Target: transcriptional regulator MraZ from Pseudomonadota.

Target sequence: MFRGSTQLSLDSKGRLAIPAKYRDELFASCGGNIVVTADPSRCLLIYPQPVWEPIEKKLNSFPSLSPQIRSLQRLIIGNASDVEMDSSGRILISAPLRQFAGLQKEVVLAGQGEKFELWDMAKWDLEIDTATTYKDGDIPPELEGFSL

Starting minibinder sequence: SVLTEEELKAALRKYLDGVFEGMKKGSAAMLAALRRLQAKLEEMKRKGVGGTPAAQKWYNDMFEIVDLMIERFAPQ

Predicted structure:
């Protein structure tokens, strides 16, 4: 559904204008109702509310399984903020979430299937550099612990 | 033998600590740690490790939340 990256600017109040190519889809799928939350990589995740609701309900259905898992749940659920896209296609990113992700004026909105990631532009540039500098002999973290 | 919930948590402590440490490093490190935890949970199931009813519930809940996190937060 959502693909590619777009360089954007936050306004002085912390509002982000959603690119026109996504606005109609978001209005059709969720009426402009959006959830913004934190990610461990110090970026923000942006979901249409119907995509977010089942994730939140499932995460909230578990008891306190361990302190480690609770910390992750707290990061993701505890920082979730409901916002509504306005008639001009803007959403407000709260000051606490902007501070968490280190967002300055220039940001990147990256489509990730059913959600977006919102990155500070300088951090996005570093993430792209890191992703393209994988070396022979380095095991990507997602492959560590594999055994056959 | 049949594990209690406490024994199961102890057996998985290093993997759970890995998830927390990975979370501090970023999403890629966290996801790799979640996959290691998932692999350990699958190994225990494959080996027929049994548990008390409380341990079985804890195991099932942990398996579900790890699977959800990997599925929803993995790239692509």
């Amino acid at each position: 559904m959502f693909r590619g990256s777009t360089q954007l600017s936050l306004d002085s109040k912390g509002r982000l204008a959603i690119p026109a190519k996504y606005r109609d889809e978001l209005f059709a799928s969720c009426g402009g109702n959006i959830v913004v939350t934190a990610d461990p990589s110090r970026c923000l995740l942006i979901y249409p509310q119907p995509v977010w609701e089942p994730i939140e309900k499932k995460l909230n259905s578990f008891p306190s399984l361990s302190p480690q898992i609770r910390s992750l749940q707290r990061l993701i659920i505890g920082n979730a903020s409901d916002v509504e896209m306005d008639s001009s296609g803007r959403i407000l990113i709260s000051a606490p979430l902007r501070q968490f992700a280190g967002l300055q004026k220039e940001v990147v909105l990256a489509g990730q299937g059913e959600k977006f990631e919102l990155w500070d532009m300088a951090k996005w540039d570093l993430e792209i550099d890191t992703a393209t500098t994988y070396k022979d002999g380095d095991i990507p973290p997602e492959l560590e612990g594999f055994s056959l | 033998s049949v594990l209690t919930e406490e024994e199961l948590k102890a057996a998985l402590r290093k993997y759970l600590d890995g998830v927390f440490e990975g979370m501090k490093k970023g999403s890629a490190a966290m996801l790799a740690a979640l996959r290691r935890l998932q692999a350990k949970l699958e190994e225990m199931k494959r080996k027929g490790v049994g548990g008390t009813p409380a341990a079985q519930k804890w195991y099932n809940d942990m398996f579900e939340i790890v699977d959800l996190m990997i599925e929803r937060f993995a790239p692509q």

All structures and effects on binding were computed, not measured.

## Round 1: A28T/W58A/E64D

The predicted consequence of A28T/W58A/E64D for complex formation was a large loss. Binder Trp58 had packed against target Leu65 and hydrogen-bonded to its backbone, Glu64 had formed a salt bridge with target Lys58, and Ala28 had no steady contact. Removing the indole and shortening the acid could both have hurt, but the variant gave no reliable pose. The starting design remained the parent sequence.

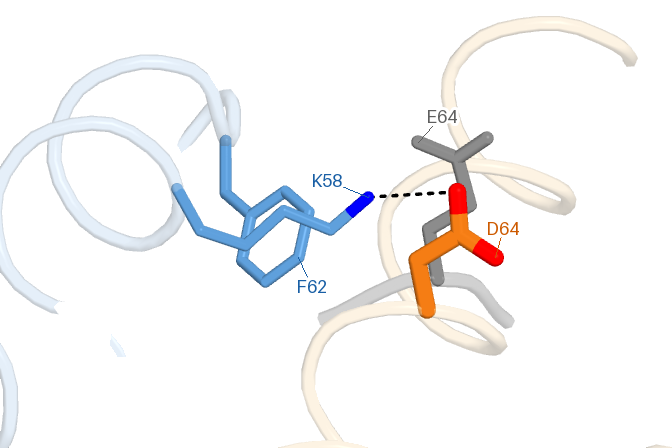
E64D beside target Lys58 and Phe62, with the old side chain gray, the new one orange and target residues blue. Throughout, dashed lines are the polar contacts of just the one model drawn; a bond that most other predictions lack is treated as absent in the text.

## Round 2: L68F

L68F made the binder stick far more tightly in the prediction. In helix 3, Leu68 had rested on target Lys58 and Leu59. Phenylalanine kept both and also reached Ile55, suggesting that the ring covered this largely nonpolar patch better. Although binder Arg72 lost a backbone hydrogen bond to target Lys115, L68F was carried forward.

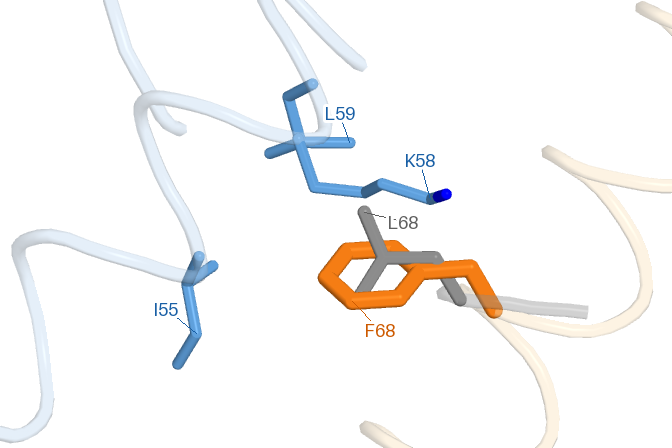
L68F with target Ile55, Lys58 and Leu59.

## Round 3: D17T/S27Q/R36L

With D17T/S27Q/R36L, binding was expected to be far poorer. Binder Asp17 had hydrogen-bonded to target Gln68, and Ser27 to target Asp39 and Ser41, while Arg36 had no stable partner. Disruption of those polar contacts was a plausible cause, though the variant could not be placed with confidence.

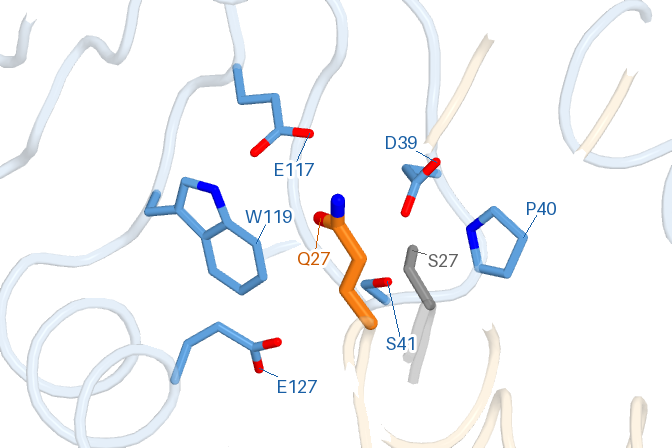
S27Q with nearby target residues, including Asp39, Pro40 and Ser41.

## Round 4: K14P

Following K14P, predicted affinity stayed about level with the parent sequence. Neither residue at this helix 1 position made steady contact with the target. Proline usually strains a helix, but no penalty was apparent here. Lys14 was retained.

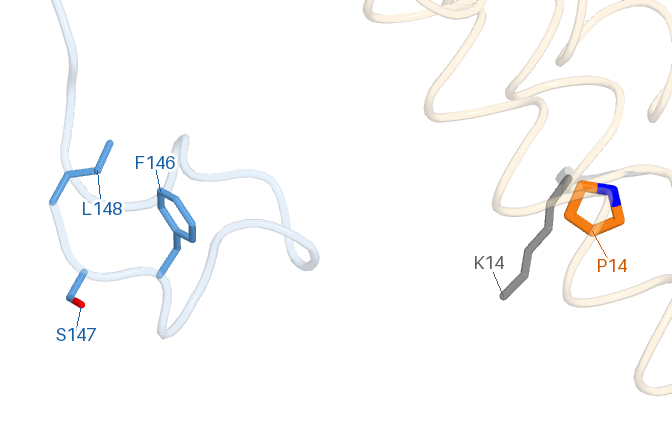
K14P with target Phe146, Ser147 and Leu148.

## Round 5: S27M

The S27M form was modelled to grip the target far less tightly. In helix 2, serine's hydrogen bonds to target Asp39 and Ser41 gave way to a backbone bond to Asp39 alone. Binder Met23 and Met30 also lost contact with target Pro40. This single mutation suggested that the site needed a small hydroxyl-bearing residue and accommodated a long nonpolar one poorly.

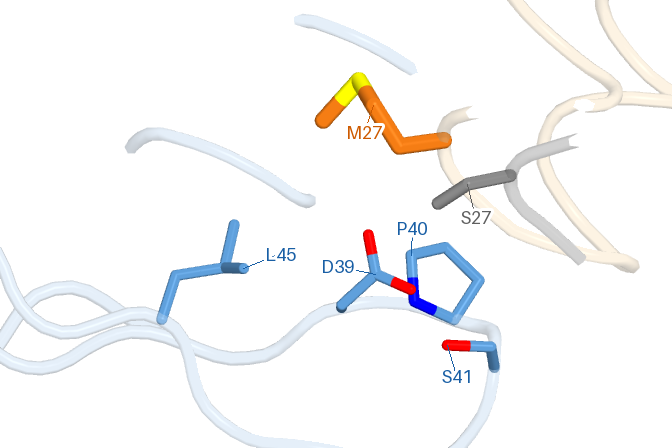
S27M with target Asp39, Pro40, Ser41 and Leu45.

## Round 6: R13E/F20Y/M69L

For R13E/F20Y/M69L, the computed effect on complex formation was a gain. Glu13 hydrogen-bonded to target Gln68, where arginine had made no lasting contact. Tyr20 kept phenylalanine's packing against target Gln68 and Ser71, and Leu69 kept methionine's against target Leu72, while binder Ile65 lost target Gln73. The new hydrogen bond may have helped, but no mutation was tested alone. All three entered the parent sequence.

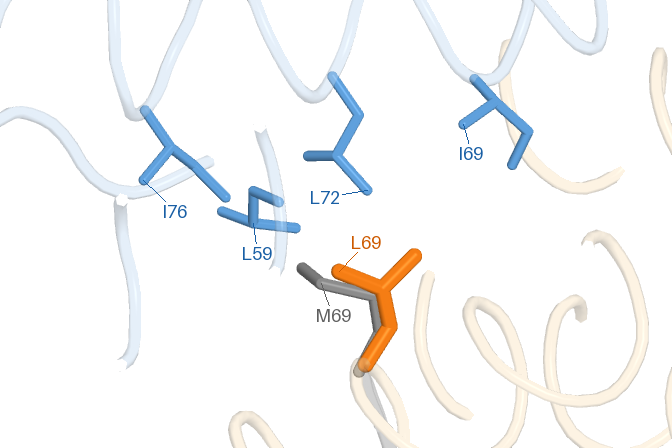
M69L with target Leu59, Ile69, Leu72 and Ile76.

## Round 7: L16Q/M62W

L16Q/M62W was predicted to make the binder stick much less tightly. Leu16 had lain against target Ser66, Gln68 and Ile69; glutamine hydrogen-bonded to Ser66 but gave up Ile69. Trp62 added target Ser66 to methionine's contacts with Leu65 and Ile69. The binder shifted, separating its Glu13 from target Gln68 and its Trp58 from target Leu65. Added polarity, added bulk or both may have unseated it.

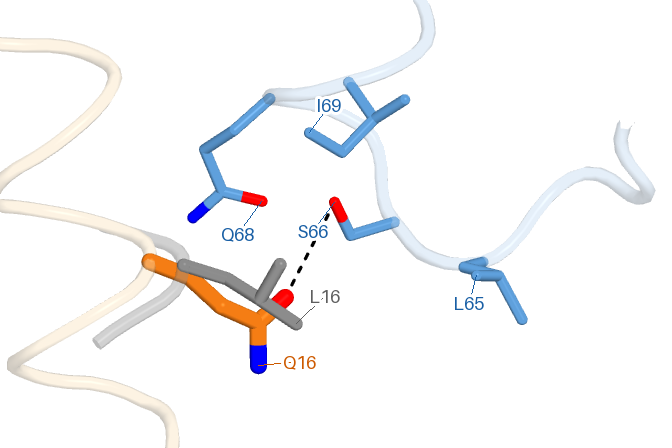
L16Q with target Leu65, Ser66, Gln68 and Ile69.

## Round 8: M23Q/S27V/E64Q

Once M23Q/S27V/E64Q was introduced, expected binding was much poorer. Gln23 hydrogen-bonded to target Ser71 but lacked methionine's packing against Pro40 and Leu75. Val27 touched target Ser41 without serine's hydrogen bonds, and neutral Gln64 kept target Phe62 but lost the salt bridge to Lys58. Any of these losses could have contributed.

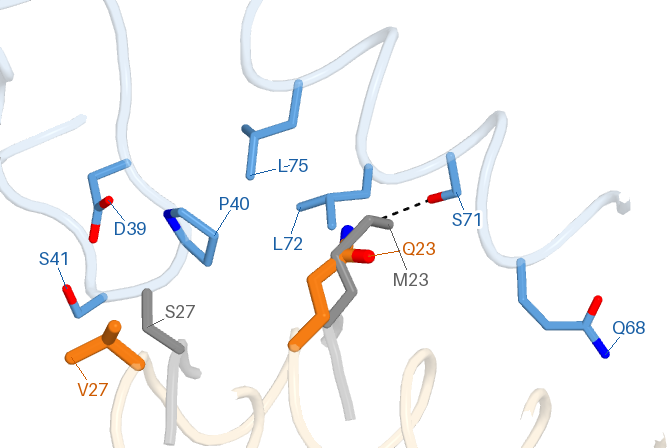
M23Q/S27V with target residues including Asp39, Pro40, Ser41, Ser71 and Leu72.

## Round 9: K25R

After K25R, computed affinity was essentially maintained. This swap in helix 1 preserved the positive charge, and neither side chain engaged the target consistently, which probably explained the indifference. The mutation was not kept.

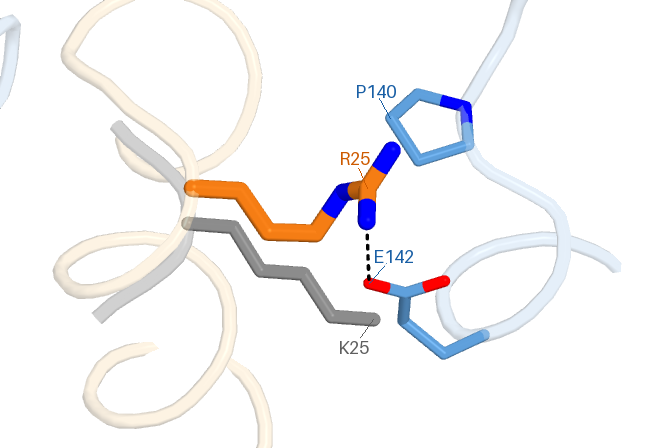
K25R with target Pro140 and Glu142.

## Round 10: S27L/R36N

The S27L/R36N form had a far weaker predicted grip. Leu27 only grazed target Asp39, Pro40 and Ser41, with none of serine's hydrogen bonds, and binder Asp61 lost target Pro63. Binder position 36 had no steady contact before or after, so, given round 5, the loss of serine was the likelier cause.

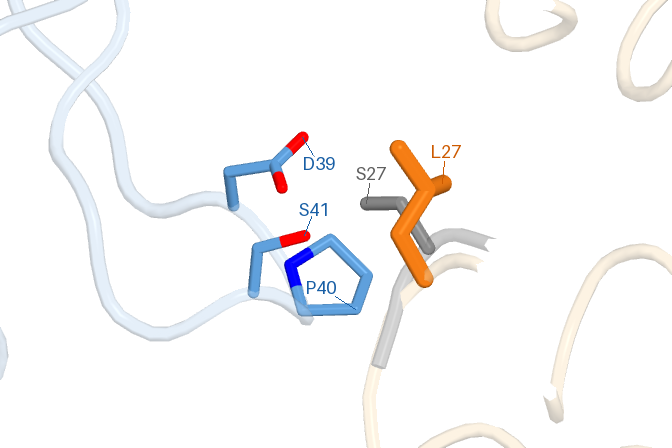
S27L with target Asp39, Pro40 and Ser41.

## Round 11: S27P/I65K/F68N

The modelled result of S27P/I65K/F68N was a large loss in complex formation. Ile65 had packed against target Leu59, Phe62 and Leu65, and Phe68 against target Ile55, Lys58 and Leu59. Polar replacements presumably suited that surface poorly, while Pro27 lacked both serine's hydroxyl and its backbone NH. No dependable pose was available to check these ideas.

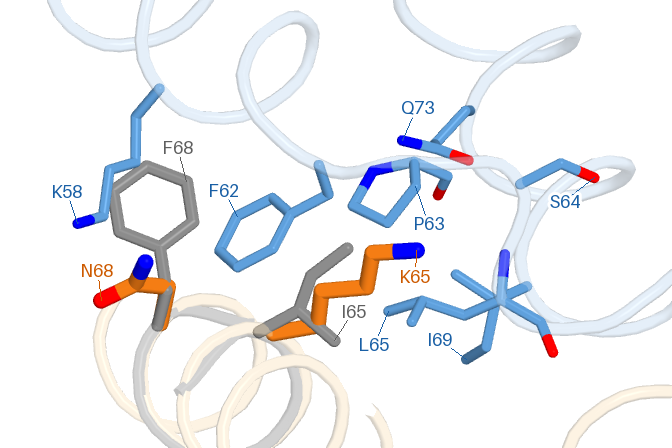
I65K/F68N laid onto the parent's pose, with target residues including Lys58, Phe62, Leu65 and Ile69.

## Round 12: F68D

Put simply, F68D made the modelled binder stick far less tightly. Aspartate kept only target Lys58, losing the ring's contacts with Ile55 and Leu59. The pose moved, and binder Asp61 and Phe73 lost target Pro63 and Pro40, respectively. A negative charge near the lysine apparently could not replace hydrophobic coverage.

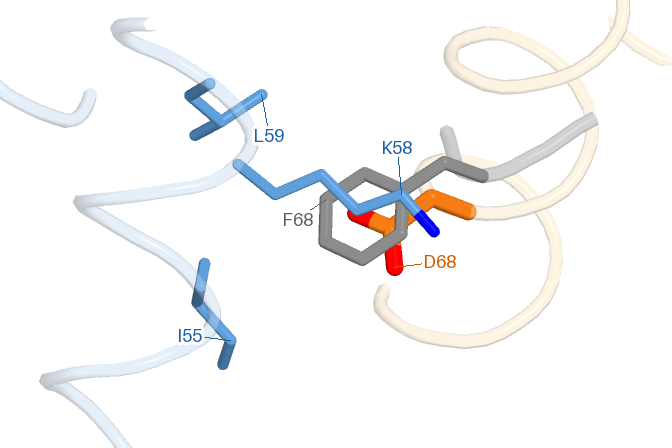
F68D with target Ile55, Lys58 and Leu59.

## Round 13: E13S/L16S/E64I

With E13S/L16S/E64I in place, binding was predicted to be far poorer. The mutations removed the glutamate bonded to target Gln68, the leucine resting on target Ser66, Gln68 and Ile69, and the charge paired with target Lys58. No trustworthy pose emerged, and their separate effects remained unknown.

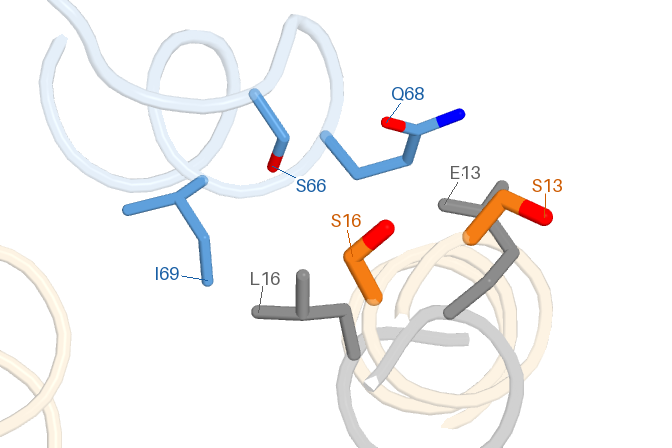
E13S/L16S with target Ser66, Gln68 and Ile69.

## Round 14: G50K/R72M

Following G50K/R72M, predicted affinity increased over the parent sequence. Met72 in helix 3 kept arginine's contact with target Ile55, added Ile76 and restored the backbone hydrogen bond to Lys115. Binder loop position 50 had no steady contact as either residue. An uncharged chain plausibly suited the two isoleucines, though R72M was never tested alone. Both mutations were carried forward.

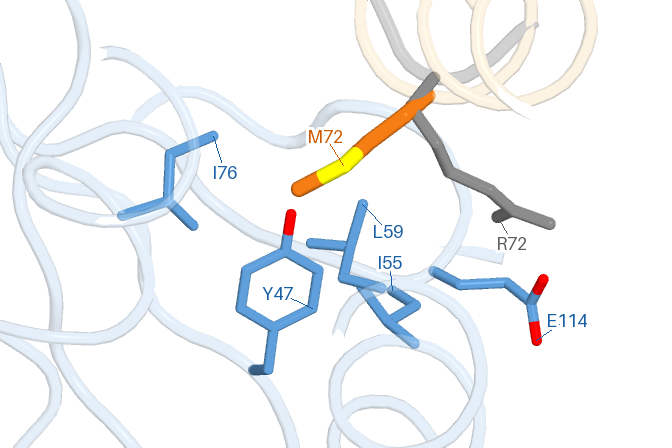
R72M with target Tyr47, Ile55, Leu59, Ile76 and Glu114.

## Round 15: E6A/D61N

The E6A/D61N form was computed to grip about as tightly as the parent sequence. Binder position 6 made no regular contact either way, and Asn61 lay against target Pro63 and Leu65 just as aspartate had. That contact seemed not to need a charge. Neither mutation was kept.

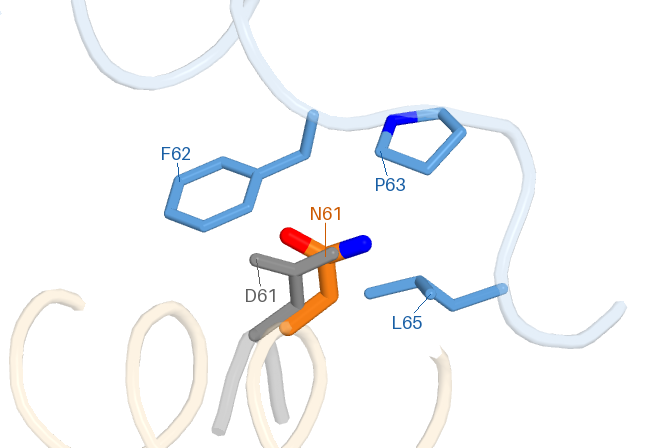
D61N with target Phe62, Pro63 and Leu65.

## Round 16: I65W

For I65W, the prediction was a large loss in complex formation. Tryptophan kept isoleucine's contacts with target Phe62 and Leu65 and added Ile69 and Leu72, while binder Leu16 lost target Ser66. The contacts alone did not explain so large a drop; the indole may have been too bulky for the helices to settle together.

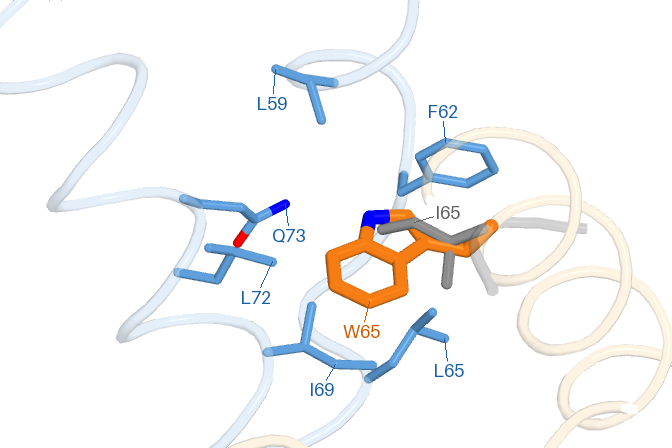
I65W with target Leu59, Phe62, Leu65, Ile69, Leu72 and Gln73.

## Round 17: S27A/F73G

S27A/F73G was expected to make the binder stick much less tightly. Ala27 kept the backbone hydrogen bond to target Ser41 but lost those made by the hydroxyl. Gly73 gave up the ring's packing against target Pro40 and Ile76, and binder Met72 lost Ile76 too. A new contact between binder Ala32 and target Leu143 apparently did not compensate. Either mutation could have been responsible.

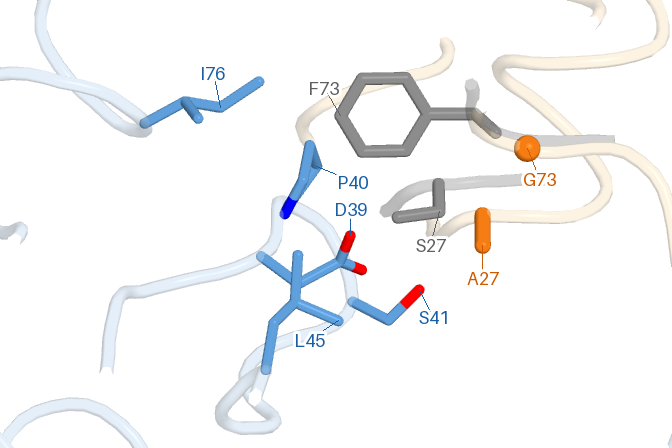
S27A/F73G with target Asp39, Pro40, Ser41, Leu45 and Ile76.

## Round 18: K9Y/L16R/Y20K

With K9Y/L16R/Y20K, modelled binding was far poorer. Lys9 had only brushed target Leu65, whereas tyrosine rested on Ser66. Arg16 hydrogen-bonded to target Gln68 but lost Ile69, and Lys20 lost target Ser71. Binder Glu13 no longer bonded to target Gln68, nor did Trp58 pack against target Leu65. The new positive charges may have disorganized this patch.

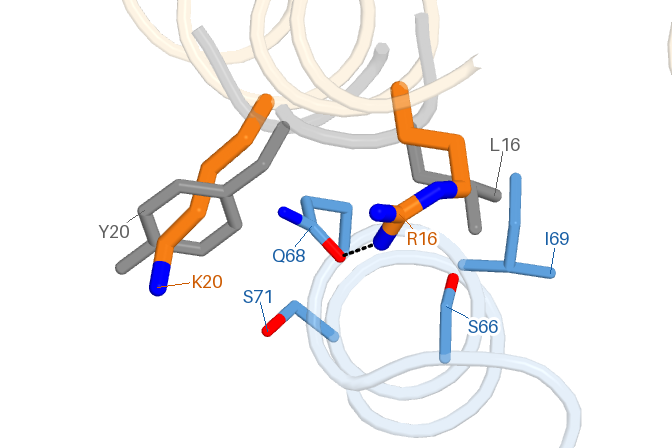
L16R/Y20K with target Ser66, Gln68, Ile69 and Ser71.

## The best design and what the predictions favored

The best design came from round 14 and carried R13E/F20Y/G50K/L68F/M69L/R72M. Its predicted binding was far better than that of the starting design, and its interface was modelled with confidence.

Final sequence: SVLTEEELKAALEKYLDGVYEGMKKGSAAMLAALRRLQAKLEEMKRKGVKGTPAAQKWYNDMFEIVDFLIEMFAPQ

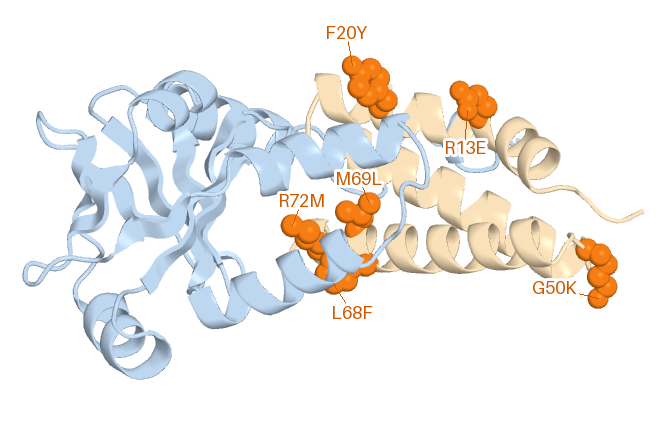
The final complex, with the target pale blue, the binder pale orange and side chains that differ from the start as orange spheres.

On binder helix 3, the predictions favored well-fitted hydrophobic side chains. The clearest case was Phe68, which outperformed leucine and aspartate against target Ile55, Lys58 and Leu59. Binder Ile65, facing target Phe62 and Leu65, was strongly preferred to tryptophan. Support for binder Trp58, Met62, Met72 and Phe73, and for the Glu64 salt bridge to target Lys58, came only from combined mutations.

On helix 2, they favored Ser27, small and able to hydrogen-bond to target Asp39 and Ser41. Every variant replacing it fared far worse, although only S27M isolated the position. On helix 1, combined mutations pointed to nonpolar Leu16 and Met23, an aromatic residue at 20, and Glu13 and Asp17 as hydrogen-bond acceptors for target Gln68.

The predictions argued against replacing binder Ser27, overfilling position 65, stripping the large side chains at 58 and 73, or putting charged or small polar residues at 16 and 68. The mutations tried at binder positions 6, 14, 25 and 61 made little difference.